The starting design is a nanobody that lays its CDR3 loop along a strand of a peptidase C51 domain-containing protein from Astrithrvirus, with CDR1 and CDR2 resting alongside. All structures and binding effects described here come from computation, not experiment.

Target: MMHDKAAEYIGINAERKRGLMNYYNENCARFVKPSRRYYIKDGDNWCAMFTSVIANMYGLSPDQFPYEVSVGEQVKLARQMGIYTANMELAKPDDLIIFDWQGVNGWPDHVGFIKEIKNGVITTIEGNYKGTVGGRIIAMNSKFINGVIRL

Starting nanobody: QVQLQESGGGLVQAGGSLRLSCAASGGTSSIIYMAWFRQAPGKAREFAAGIYWISGSTDYEDSVKGRFTISRDNAKNTMYLQMNSLKPEDTAVYYCAAIKDGGSYFLFIEENYYYWGKGTQVTVSS

The two are predicted to dock like this:
Amino acid sequence: MMHDKAAEYIGINAERKRGLMNYYNENCARFVKPSRRYYIKDGDNWCAMFTSVIANMYGLSPDQFPYEVSVGEQVKLARQMGIYTANMELAKPDDLIIFDWQGVNGWPDHVGFIKEIKNGVITTIEGNYKGTVGGRIIAMNSKFINGVIRL
Amino acid sequence: QVQLQESGGGLVQAGGSLRLSCAASGGTSSIIYMAWFRQAPGKAREFAAGIYWISGSTDYEDSVKGRFTISRDNAKNTMYLQMNSLKPEDTAVYYCAAIKDGGSYFLFIEENYYYWGKGTQVTVSS
């Protein structure tokens, strides 16, 4: 499962984080159309980059996965691919869960992998969680959930 | 802001029982998980038991499993810890702690809890 591969990176330090950024720039950025292509830098938010790196290591093609460094652009691409839904009843492990923590602008601002859905609680694995790879617990009906990208 | 208050601590002989309570107030609608941590004399504060607030699913540290039972009453916003077959090793200050919706799933790590009670002393005599 992709979330199992993602979990291998829990608690990584800054050097290993930069290694993931280098991986993205070398292996994933080329899948983004030239007008949107961005080489991620130390100091950038990196949760969407992390999902792209894990998907690439897992072997997903750009026809299967919305490669991006921006959460908002990743969701936009997923909508164009027909794999976004706000219906959390359709969510499964390895789907991407999309958050909007600010709630003010309606623009999604964070993304992670669903690890488990059990008894109305979702467990995640996320890049850039408190500066490292971590995870959270969140209610399935939480107001902070924007939706999921079905993979 | 969430406020947590423990009660029910005290002195008990080995083999005895105590029931701890943790009352939650202020902004409690977003609580997703509550836990008891304990700190024995001269030791680090460690996870003992926890409960998912929505589902009622529970977690126990191995040394208390089978002896301690965590429960909650959502109407009263109160968590309980029933402690049976108490041993001198259970002597500690017991703290109530909470995680709001979207908090870390590493539930056994005290640094991931932002809301804490002041603690209640449990002393088990031999």

Residues are numbered sequentially along each chain, not by an antibody scheme. In CDR3, G102, G103 and Y105 pair their backbones with the target strand at I137 and G135. The binder's D101 hydrogen-bonds to target A139 and S142, its Y114 bonds to target K130, and its F106 leans on target I10. From the other loops, I32, Y52, I54 and S55 cover a mostly hydrophobic target patch made of I137, I138, V121, A139 and N119.

Each round makes one or more swaps in the template, the best nanobody so far, and is judged against it.

## Round 1: Position 55

S55G is predicted to strengthen binding greatly. This CDR2 serine rests against target N119, which glycine only grazes. Next door, the binder's I54 picks up target V121, while its Y105 loses target I137. Glycine allows backbone angles that other residues find costly, so the loop may settle more comfortably on the hydrophobic patch. This variant becomes the template.

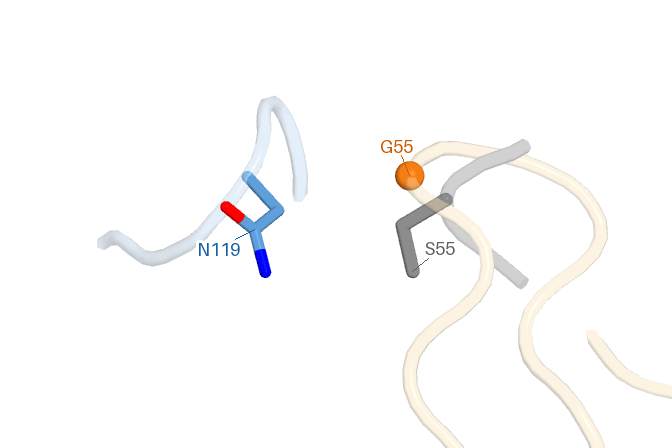
S55G beside target N119, with the old side chain in gray, the new residue in orange and the target in blue. The close-ups each come from a single predicted structure, whose polar contacts are dashed; the description keeps to bonds found in a majority of the models.

## Round 2: Positions 32 and 105

I32L+Y105M ranks better. In CDR1, leucine covers target V121, I137 and I138, as isoleucine does in the template. In CDR3, methionine keeps tyrosine's backbone bond to target G135 and its packing against K115, T123, G135 and R136, but not I125. The binder's I54 also leaves target A139. These contacts do not explain the gain, and neither swap can take sole credit. Both carry forward.

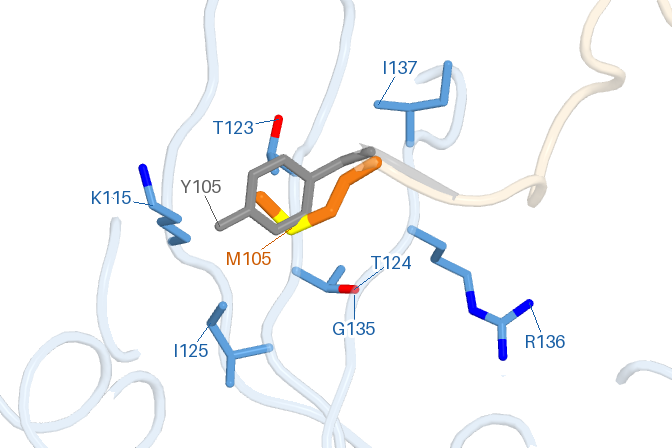
Y105M among target residues including K115, T123, I125, G135 and R136.

## Round 3: The middle of CDR3

With G102R+G103R+M105V+F106L, predicted binding is sharply reduced, and the nanobody can no longer be placed reliably. In the template, the glycines bond to the backbone of target I137, M105 lies against the strand and F106 meets target I10. Arginines may be too bulky for such close backbone pairing, though weaker packing by the smaller valine and leucine could also contribute. The template stays.

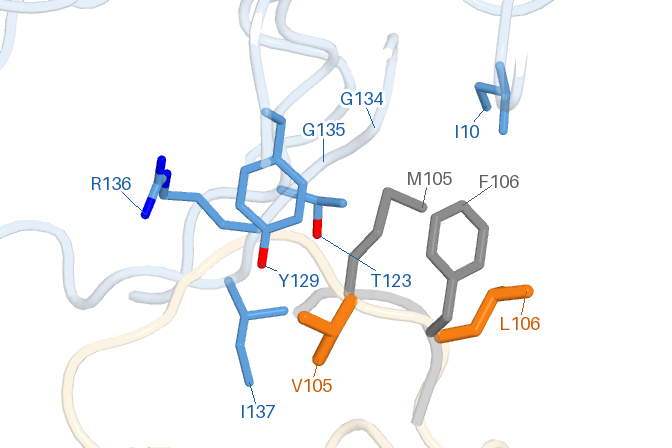
M105V+F106L laid onto the template's pose, near target I10, T123 and G135.

## Round 4: Swaps across the three loops

Y33W+G55L+S57L+G103K is predicted to be very harmful, leaving the binding pose uncertain. In the template, Y33 brushes target I137, S57 hydrogen-bonds to target N119 with G55 close by, and G103 pairs with the strand. Every replacement is larger, so crowding is plausible. The leucines also remove the hydroxyl at 57 and the glycine that helps in round 1. None is kept.

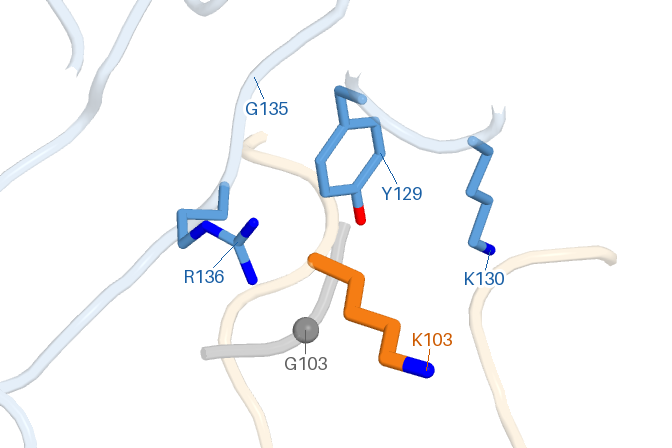
G103K superimposed on the template's pose, with target Y129, K130, G135 and R136.

## Round 5: Positions 104 and 105

S104V+M105L ranks far worse, with no dependable model of the complex. The template's S104 and M105 use their backbones to bond to target Y129 and G135, respectively. Valine branches right beside the backbone and might disturb this stretch of loop, but this round cannot separate the swaps. The pair is dropped.

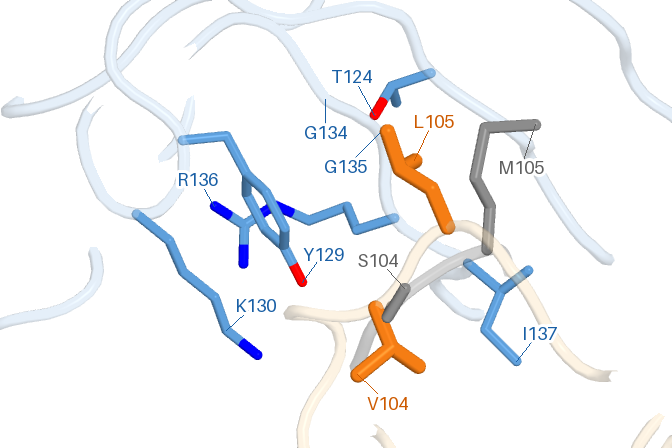
S104V+M105L placed on the template's pose, near target Y129, G135 and R136.

## Round 6: Positions 32, 52, 102 and 114

L32I+Y52H+G102D+Y114V is predicted to weaken binding severely, and no clear pose emerges. The template's L32 and Y52 share target V121 and I137, G102 bonds to target R136 and I137, and Y114 reaches target K130. Isoleucine at 32 is compatible with the starting pose, so likelier causes include a more polar histidine on the hydrophobic patch and an aspartate crowding the strand. The template is retained.

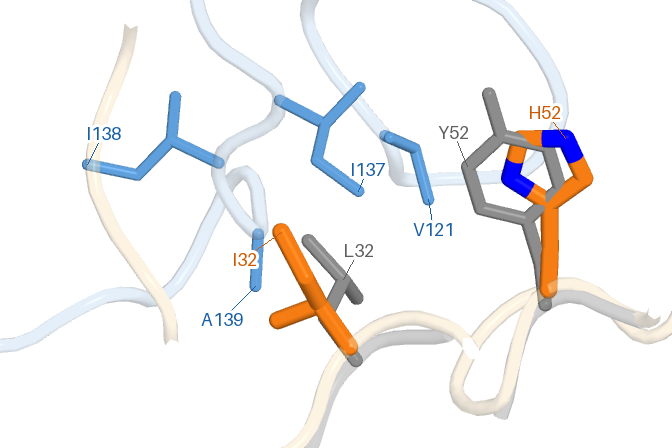
L32I+Y52H overlaid on the template's pose, against target V121, I137, I138 and A139.

## Round 7: Position 114

Y114N leaves predicted binding essentially unchanged. The CDR3 tyrosine hydrogen-bonds to target K130, whereas the shorter asparagine finds no lasting partner. A bond to a flexible surface lysine often adds little, because water serves nearly as well, and that may be the case here. The template keeps Y114.

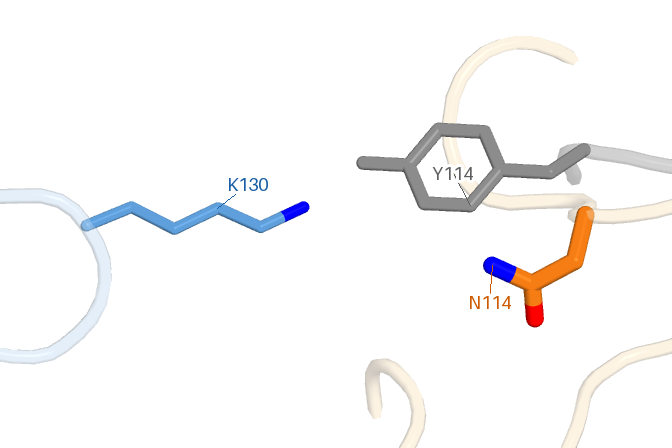
Y114N and target K130.

## Round 8: Position 32

L32V ranks far worse. Valine still touches target V121 and I137 but falls short of I138. Nearby, the binder's Y52 loses target I137, while its I54 regains target A139. Leucine and isoleucine both reach I138 and valine is one carbon smaller, which suggests that this position needs reach as well as hydrophobicity. L32 stays.

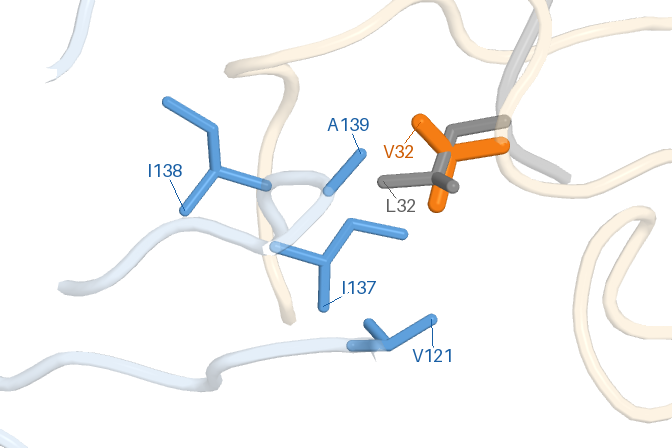
L32V facing target V121, I137, I138 and A139.

## Round 9: Positions 52 and 105

Predicted binding is greatly reduced by Y52I+M105D, and the variant has no trustworthy pose. Isoleucine removes the broad ring that covers target V121 and I137. Aspartate might seem suited to the target's K115 and R136, but methionine packs against those residues and T123, and a short charged group probably pays too much to shed its water there. Either swap could be responsible, and both are discarded.

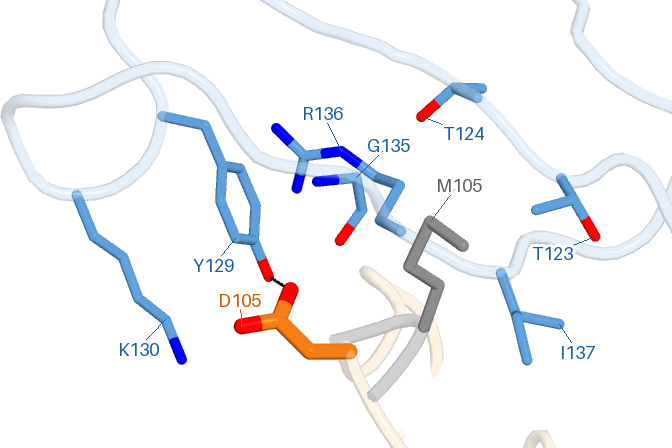
M105D with target residues including T123, G135 and R136.

## Round 10: Along CDR3

K100R+M105L+F108K+Y114D is predicted to be helpful. L105 gives up target K115 but keeps T123, R136 and the backbone bond to G135. Position 108 has no stable contact before or after, and D114 lacks the bond to target K130. R100 approaches the like-charged target R136, normally unfavorable, where lysine has no steady partner.

The gain may be indirect, since the binder's L32 now also reaches target A139 and its L107 meets target I137, although its D101 leaves target I138. No single swap can be credited, and all four enter the template. Leucine's acceptability at 105 here points toward S104V as the problem in round 5.

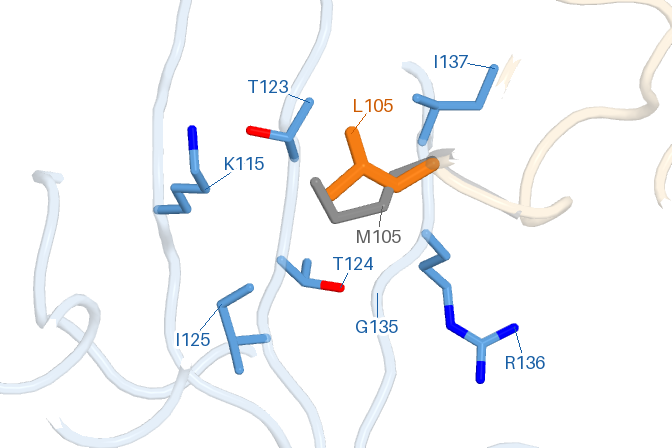
M105L beside target residues including K115, T123, G135 and R136.

## Round 11: Positions 52, 57, 105 and 106

Y52V+S57E+L105T+F106V is predicted to weaken binding greatly, and its placement is unreliable. The valines shrink the rings that cover target V121, I137 and I10, while threonine puts a smaller, polar group beside target T123. Glutamate replaces the serine that bonds to target N119. Thinner packing at several sites is a reasonable explanation. The template stands.

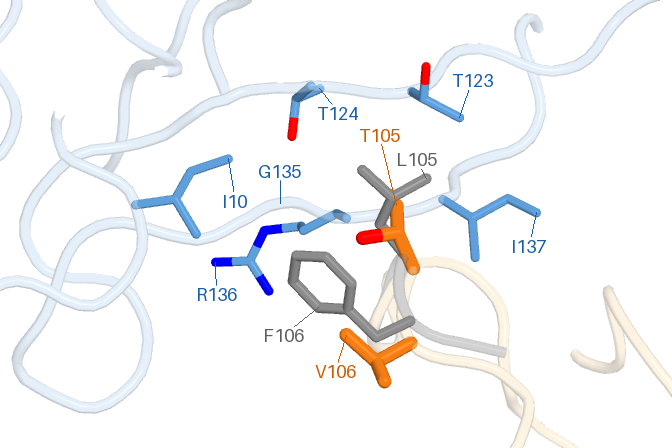
L105T+F106V near target I10, T123, G135 and R136.

## Round 12: Around target I137

L32H+Y52N+G102W+L107R ranks far worse and yields no convincing complex. Each of the replaced residues contacts target I137, G102 through its backbone and the others by packing. Polar or charged groups probably make a poor cover for that isoleucine, and tryptophan may obstruct the backbone pairing. Nothing carries forward.

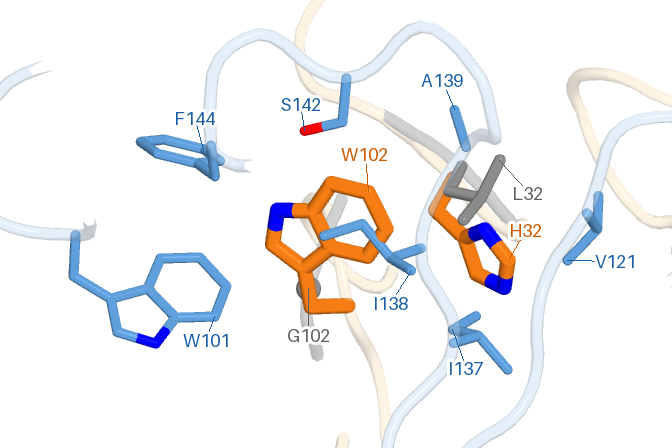
L32H+G102W laid onto the template's pose, with target residues including W101, V121, I137 and I138.

## Round 13: Positions 57, 101, 104 and 112

S57T+D101K+S104A+N112R is predicted to be strongly harmful, with the pose left in doubt. In the template, S57 bonds to target N119, the S104 backbone bonds to target Y129, and N112 just skims target K130. D101K is a natural suspect, because lysine cannot accept the hydrogen bonds that aspartate takes from target A139 and S142, but the other swaps may share the blame. The template is unchanged.

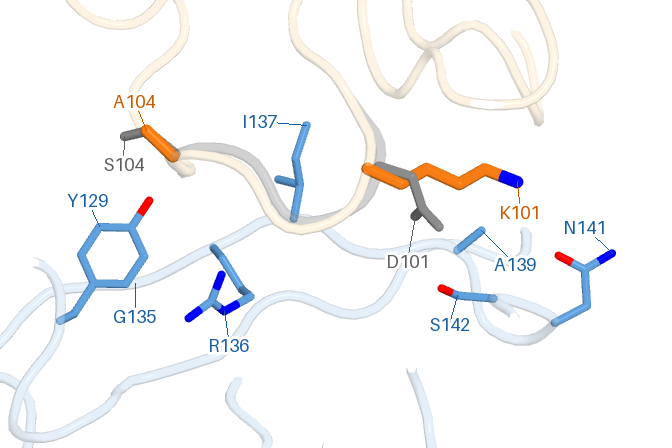
D101K+S104A set on the template's pose, near target Y129, A139 and S142.

## Round 14: Position 101

With D101V alone, predicted binding is drastically reduced and no reliable pose remains. Valine is close to aspartate in size, but its side chain cannot hydrogen-bond to target S142 or the backbone of A139. This target loop appears to need a polar partner, so D101 stays.

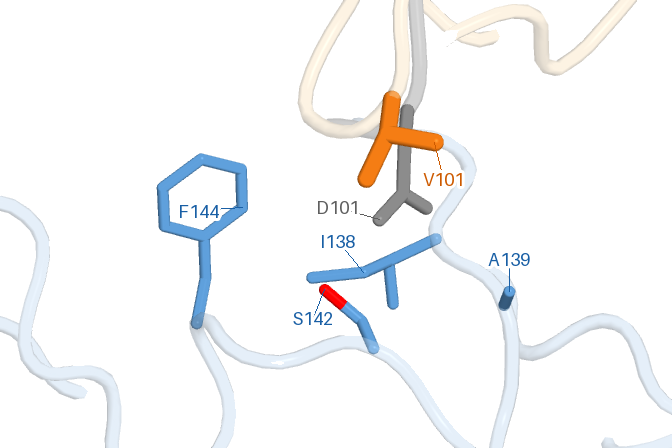
D101V next to target I138, A139, S142 and F144.

## Round 15: Positions 32, 52, 101 and 104

L32M+Y52I+D101G+S104Y ranks far worse, without a well-defined pose. Glycine removes the side chain that bonds to target A139 and S142, which may be enough, given round 14. The other swaps reshape the cover over target V121 and I137 and add bulk near target Y129, with unknown individual effects. All are set aside.

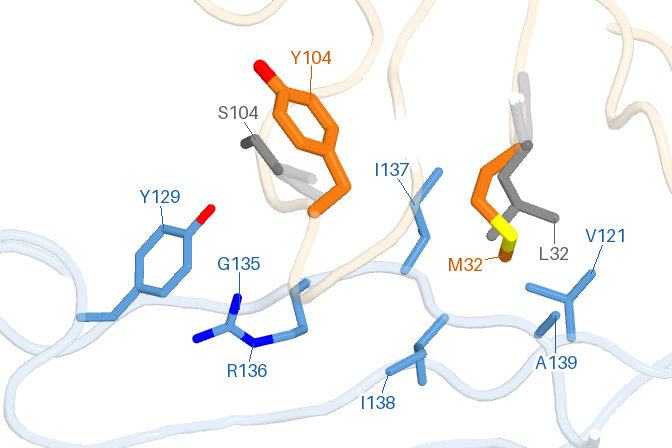
L32M+S104Y overlaid on the template's pose, with target residues including V121, Y129 and I137.

## Round 16: Positions 101 and 105

D101N+L105M is predicted to be harmless, ranking about level with the template. Asparagine keeps the bond to the backbone of target A139 but loses S142. Methionine regains target K115, while the binder's L107 leaves target I137. Unless the swaps offset each other, accepting a hydrogen bond from A139 seems to matter more at 101 than carrying a charge. The template keeps D101 and L105.

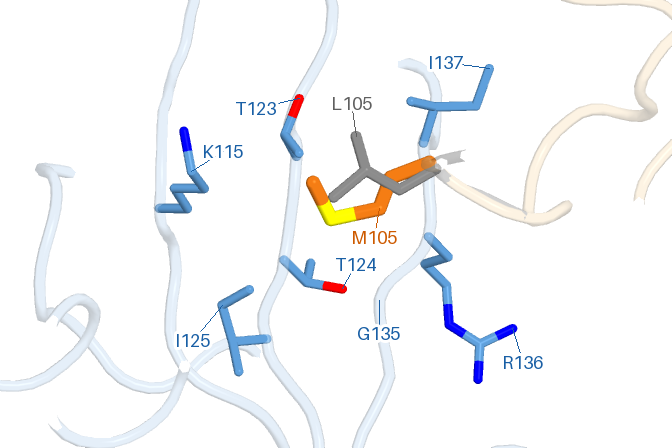
L105M among target residues including K115, T123, G135 and R136.

## The resulting design and what the target favors

The best design comes from round 10 and ranks far better than the start, from which it differs by I32L+S55G+K100R+Y105L+F108K+Y114D. Its interface is predicted with confidence.

Final nanobody: QVQLQESGGGLVQAGGSLRLSCAASGGTSSILYMAWFRQAPGKAREFAAGIYWIGGSTDYEDSVKGRFTISRDNAKNTMYLQMNSLKPEDTAVYYCAAIRDGGSLFLKIEENYDYWGKGTQVTVSS

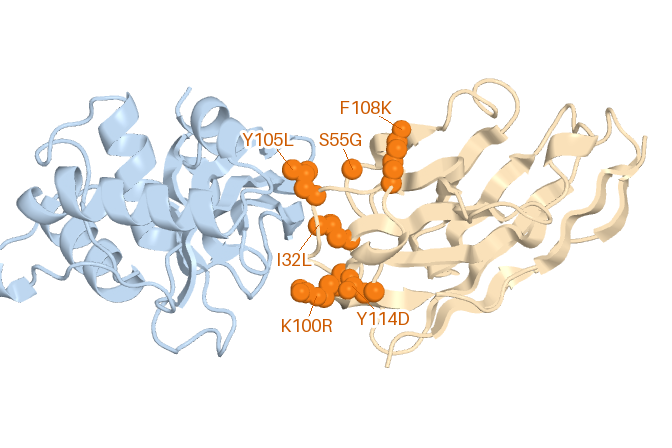
The whole final complex, with the target in pale blue, the binder in pale orange and side chains that differ from the start as orange spheres.

The predictions favor a CDR3 that pairs its backbone with the target strand from G135 to I137. Glycines at binder positions 102 and 103 and serine at 104 appear to suit that close approach, although they are only ever replaced alongside other swaps. Position 101 favors a short hydrogen-bond acceptor, aspartate or probably asparagine, facing the backbone of target A139. Leucine or methionine serves at 105, beside F106 on target I10.

They also favor a hydrophobic cover over target V121, I137 and I138, supplied by the binder's L32 with Y52, I54, I99 and L107, and a glycine at 55 in CDR2. The bond from binder position 114 to target K130 looks dispensable. The clearest things to avoid are a shortened side chain at 32 and a nonpolar one at 101. On weaker evidence from combined swaps, the predictions also disfavor bulk at 102 to 104, short or polar replacements at 105, and loss of the aromatic rings at 52 and 106.